Fitting a nanobody to a helical protein surface

The chemical problem at this site was to cover an oily patch of helical surface while accommodating the charged and polar groups around it, which give up water only at a cost. The target was a ribbon-helix-helix domain-containing protein from Alphaproteobacteria, and the binder was a nanobody. All the complexes were computed models, so every binding outcome was a prediction rather than a measurement.

The target had this sequence: MPGPVKRSVMIAGHSTSISLEPPFWDALVAAARAEDIPLNALVAQIDADRVLDPDPPNLASAIRVWLFERACRSQ

The nanobody started as: QLQLVESGGGLVQAGGSMRLSCAASGSISNYPMGWHRQAPGKQRELVAAIADGSTKYDDSVKGRFTISRDNTKNTVYLQMNSLKVEDTAVYYCARLDFTGGLHLYWGQGTQVTVSS

Numbering ran sequentially along each chain, with no antibody scheme. Edited residues always belonged to the binder, and the partners they touched to the target.

We begin with Lys56→Phe, in the binder's CDR2 loop. The lysine lay against target Val65 and formed a salt bridge with Glu69. With this edit introduced, predicted affinity fell. Phenylalanine kept only Val65, and binder Asp52 lost its hydrogen bond to target Ser61. Giving up polar contacts with nothing in return probably explained the drop, and the starting sequence remained the working design.

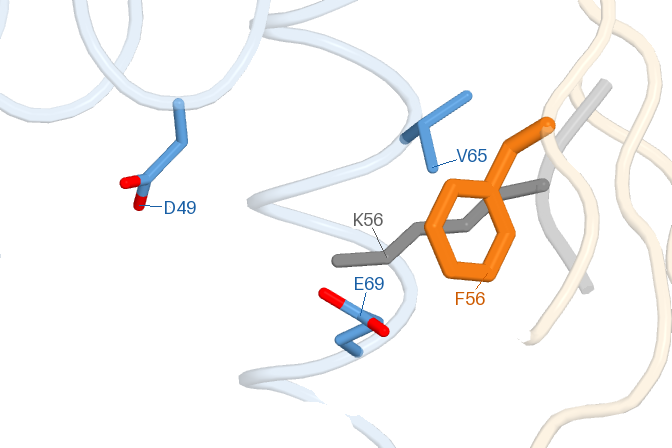
Lys56→Phe near target Val65 and Glu69, with the old side chain gray, the new one orange and target residues blue. Here and below, any dashes link polar atoms that lie close in one sampled model; the text follows the consensus of the predictions, so the two can differ.

The second design made Phe98→Arg in CDR3, where the ring touched target Met1, Pro23 and Phe24. After the edit, the binder was predicted to hold on about as tightly as the working design. Arginine formed a salt bridge with Glu21 but left Pro23, while CDR1 lost touch with Met1. Gains and losses may have cancelled, and the edit was set aside.

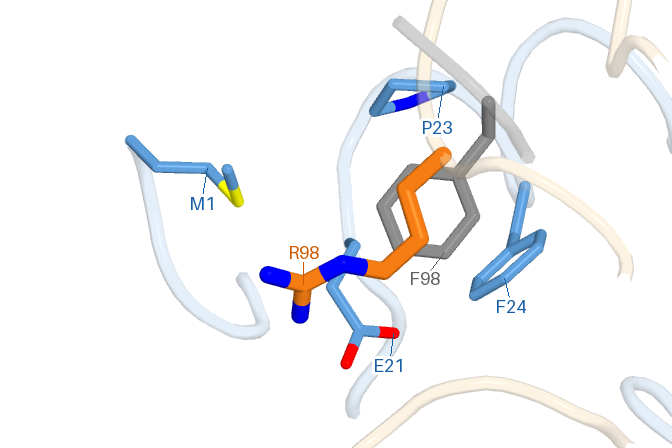
Phe98→Arg among target Met1, Glu21, Pro23 and Phe24.

Further along CDR3 came Leu104→Val, shortening a side chain that rested on target Phe68, Ala71, Cys72 and Gln75. The edit made predicted binding much stronger. Valine gave up Phe68, but the backbone at binder positions 102 and 104 now hydrogen-bonded to Gln75. The smaller residue probably let the loop settle closer to the end of the target's helix. This became the working design.

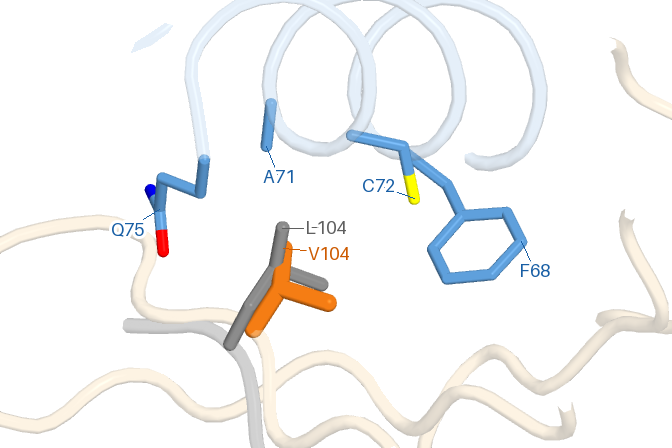
Leu104→Val beside target Phe68, Ala71, Cys72 and Gln75.

The next design combined Phe98→Tyr, His103→Tyr and Val104→Leu. The phenylalanine covered target Met1, Pro23 and Phe24, the histidine grazed Gln75, and the valine's backbone bonded to Gln75. With these edits, the complex was expected to form far less readily. Tyr98 added Glu21, Tyr103 found no lasting partner, and Leu104 regained Phe68 as both backbone bonds to Gln75 vanished. That suggested leucine was a liability, though the tyrosines could have contributed. None was kept.

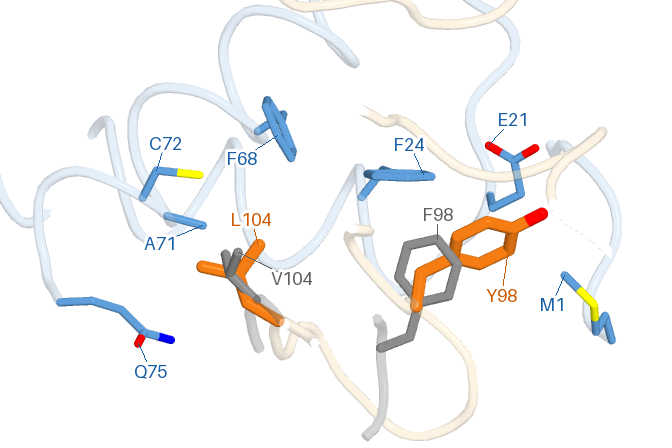
Phe98→Tyr and Val104→Leu with target Met1, Glu21, Phe24, Phe68 and Gln75.

Back in CDR2, Asp52→Gln replaced an acid that paired with target Arg64. As for the consequences, predicted binding held. The salt bridge gave way to a backbone hydrogen bond with Ser61, suggesting that this charge pair was replaceable. The working design kept its aspartate.

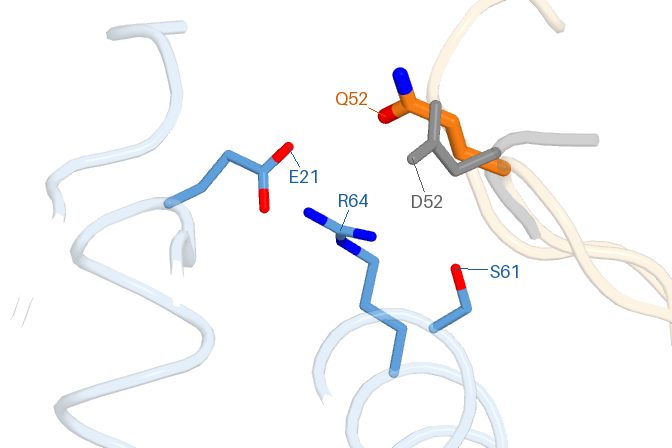
Asp52→Gln near target Glu21, Ser61 and Arg64.

Then came Ala49→Leu, Leu96→Trp and Leu102→Phe together. The alanine touched target Val65 and Phe68, Leu96 touched Phe24 and Phe68, and Leu102 met Ala27 and Gln75. The computed verdict was a large loss. The binder had no reliable placement, so new contacts could not be read. Three larger side chains may have overfilled the interface, and all were dropped.

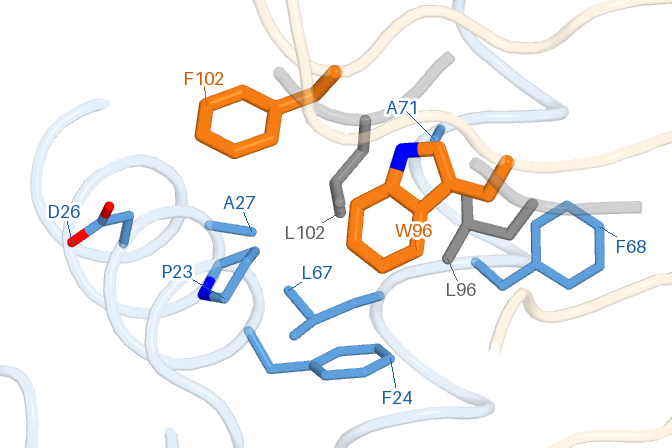
Leu102→Phe and Leu96→Trp with target Phe24, Ala27, Leu67 and Phe68.

Another design changed consecutive CDR3 residues: Ala94→Val, Arg95→Asn and Leu96→Tyr. All three originals met target Phe68, the arginine only faintly, and the leucine also reached Phe24. With these introduced, predicted affinity fell sharply, and the model settled on no trustworthy arrangement. Crowding around Phe68 was plausible, but no single edit could be blamed. The working design stood.

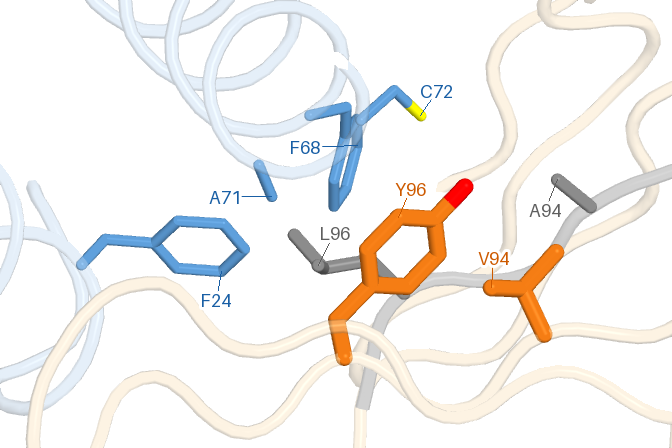
Leu96→Tyr and Ala94→Val near target Phe24, Phe68, Ala71 and Cys72.

Phe98→Arg then returned, this time alongside binder Val104, again replacing the ring against target Met1, Pro23 and Phe24. After the edit, the modelled binder held on more tightly than the working design. Arginine kept Met1 and Phe24, and it both lay against Glu21 and formed a salt bridge with it. The same edit had been neutral earlier, so valine may have positioned the loop to make better use of the charge pair. Arg98 was carried forward.

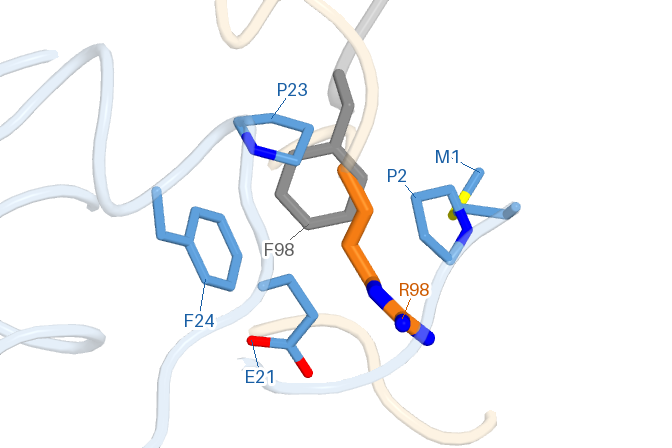
Phe98→Arg beside target Met1, Pro2, Glu21, Pro23 and Phe24.

Next were Arg98→Tyr, Leu102→Ile and Val104→Leu. The arginine paired with target Glu21, Leu102 lay over Pro23, Phe24 and Ala27, and both Leu102 and Val104 bonded to Gln75. The edits made predicted binding much weaker. The salt bridge disappeared, as did the hydrogen bonds to Gln75, including those from binder framework residues Arg44 and Trp106. Renewed contact with target Phe68 apparently could not compensate, and the set was discarded.

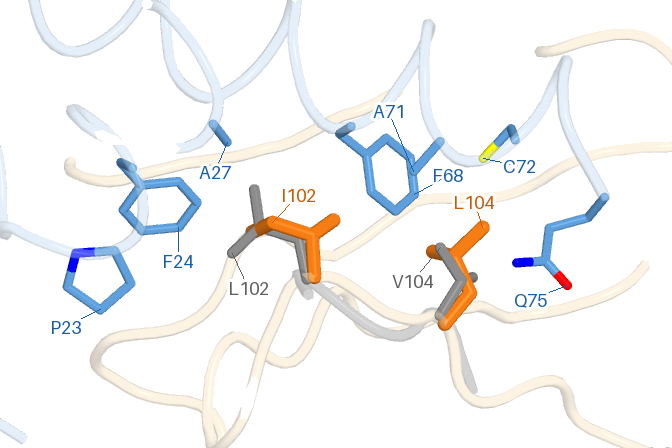
Leu102→Ile and Val104→Leu with target Phe24, Ala27, Phe68 and Gln75.

The same three residues, with their links to target Glu21 and Gln75, then underwent Arg98→Lys, Leu102→Phe and Val104→Thr. This complex was expected to form far less readily. Lysine kept the charge but missed Glu21, phenylalanine reached Leu67, and threonine lost Ala71. The backbone bonds to Gln75 were gone again. Matching charge or size seemed insufficient, although the individual effects could not be separated. The working design was unchanged.

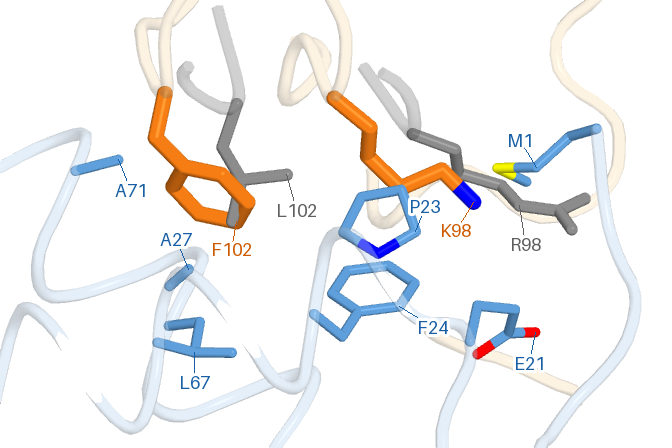
Leu102→Phe and Arg98→Lys with target Met1, Glu21, Phe24, Ala27 and Leu67.

Ala51→Asp altered a CDR2 residue that only brushed target Ser61, Arg64 and Val65. Here, predicted binding stayed about level. Aspartate hydrogen-bonded to Ser61 and formed a salt bridge with Arg64, perhaps just repaying the cost of stripping water from its charge. It was not adopted.

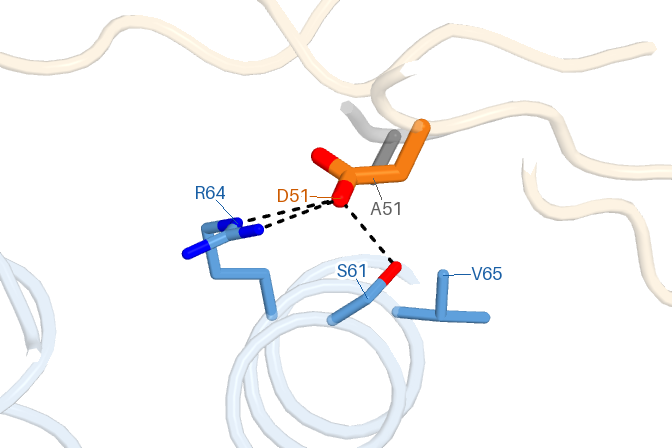
Ala51→Asp facing target Ser61, Arg64 and Val65.

Nearby, Ser54→Tyr replaced a small residue resting on target Pro57. The computed verdict was neutral. Tyrosine spread across Pro57, Ser61, Ala62 and Val65, and the contacts did not explain why that extra coverage brought no gain. Serine stayed.

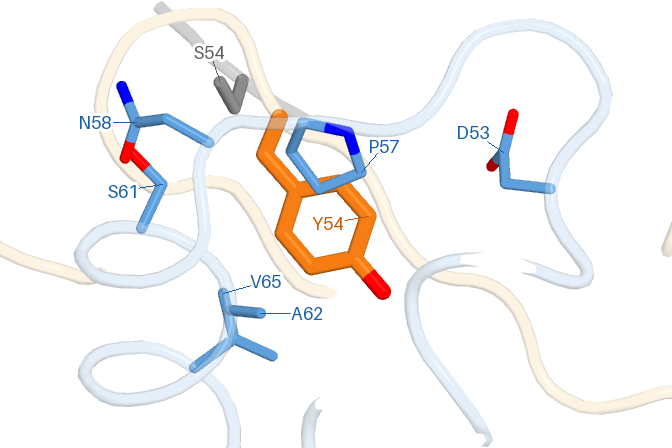
Ser54→Tyr with target Pro57, Ser61, Ala62 and Val65.

In CDR3, Gly100→Phe put a ring where glycine had scarcely reached target Pro23. With it introduced, predicted affinity held steady. The ring met Pro22, Pro23 and Asp26, a rim perhaps too exposed to reward it, and the edit was left behind.

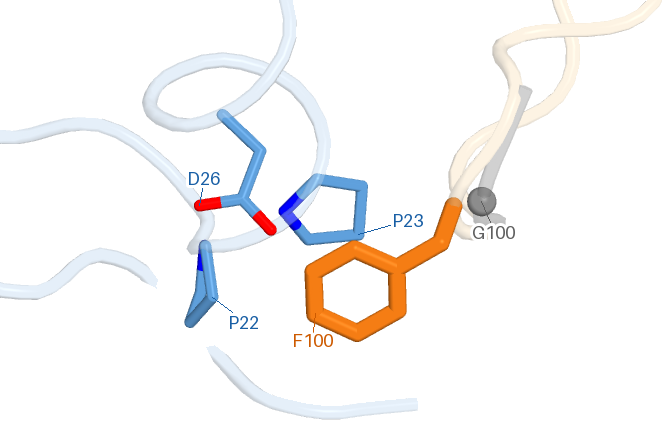
Gly100→Phe beside target Pro22, Pro23 and Asp26.

Leu96→Arg changed the CDR3 residue lying against target Phe24 and Phe68. After this edit, the binder was predicted to hold on far more loosely than the working design, and no dependable binding geometry emerged. A long, charged side chain probably could not be buried against those rings. Leucine was retained.

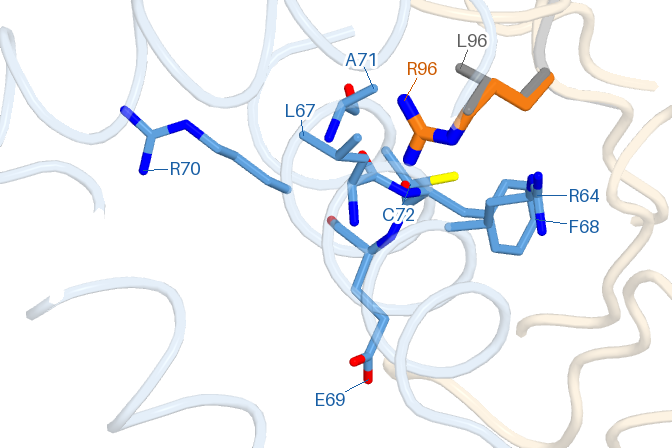
Leu96→Arg, laid onto the working design's pose, near target Arg64, Leu67, Phe68 and Ala71.

Val104→Arg replaced the residue that touched target Ala71 and Cys72 and bonded through its backbone to Gln75. It made predicted binding much weaker, leaving the binder's position uncertain. As with leucine, length may have kept the loop from seating, here with a charge to bury as well. Valine remained.

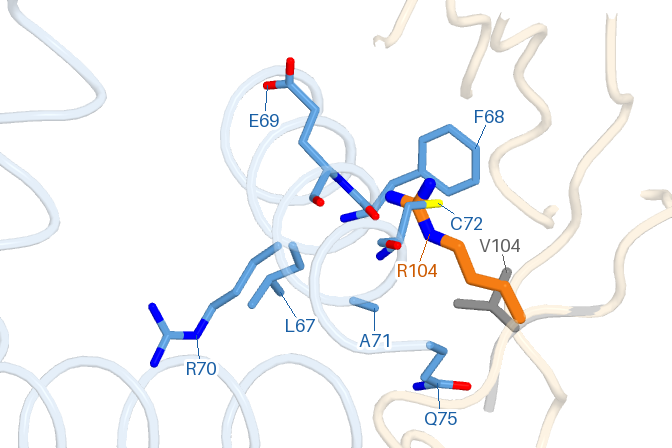
Val104→Arg, laid onto the working design's pose, near target Phe68, Ala71, Cys72 and Gln75.

A CDR2 design joined Ala51→Asp, Ser54→Glu and Lys56→Phe. The alanine skimmed target Ser61, Arg64 and Val65, the serine touched Pro57, and the lysine met Val65 and paired with Glu69. With these edits, the complex was expected to form more readily. Asp51 engaged Ser61 and Arg64, Glu54 hydrogen-bonded to the backbone and side chain of Asn58, and Phe56 covered Pro57, Ser61, Ala62 and Val65. Asp51 alone had been neutral, and Phe56 had hurt the starting design, so the edits may have cooperated. Glu54 was never tested alone, however, so the credit could not be divided. All three were kept.

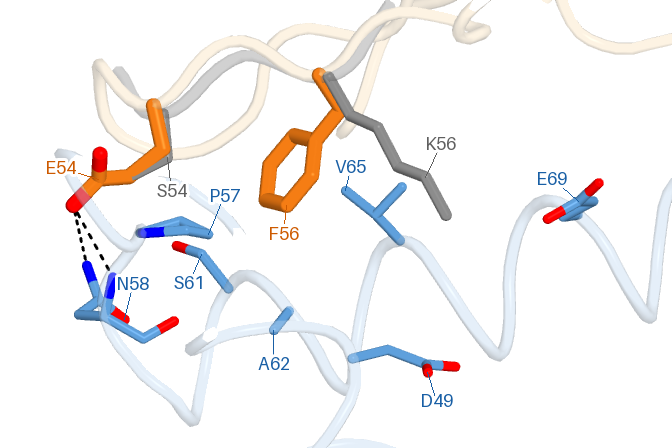
Lys56→Phe and Ser54→Glu with target Pro57, Asn58, Ser61, Ala62, Val65 and Glu69.

That design was the best overall, predicted to bind far better than the start. It carried Ala51→Asp, Ser54→Glu, Lys56→Phe, Phe98→Arg and Leu104→Val: QLQLVESGGGLVQAGGSMRLSCAASGSISNYPMGWHRQAPGKQRELVAAIDDGETFYDDSVKGRFTISRDNTKNTVYLQMNSLKVEDTAVYYCARLDRTGGLHVYWGQGTQVTVSS

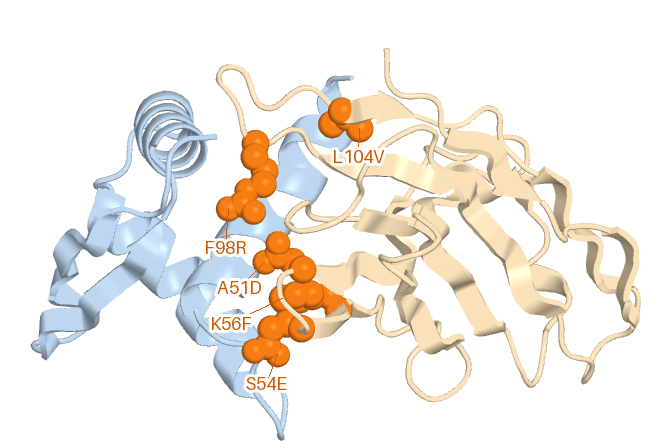
The final complex, with the target pale blue, the binder pale orange and side chains that differ from the start as orange spheres.

So what did this target want? At the center, the predictions favored modest nonpolar side chains, with binder Pro32, Ala94 and Leu96 covering the patch formed by target Phe24 and Phe68. The clearest gain came from compact valine at binder position 104, which, along with Leu102, bonded through its backbone to target Gln75. With that valine present, they favored arginine at 98 opposite target Glu21. In CDR2, they favored a combination: acids at 51 and 54 facing target Arg64 and Asn58, and an aromatic ring at 56 over target Ala62 and Val65.

The predictions argued against arginine at binder position 96, longer side chains at 104, and enlarging several central residues at once. Single aromatic additions at 54 or 100 touched more of the target without improving predicted binding.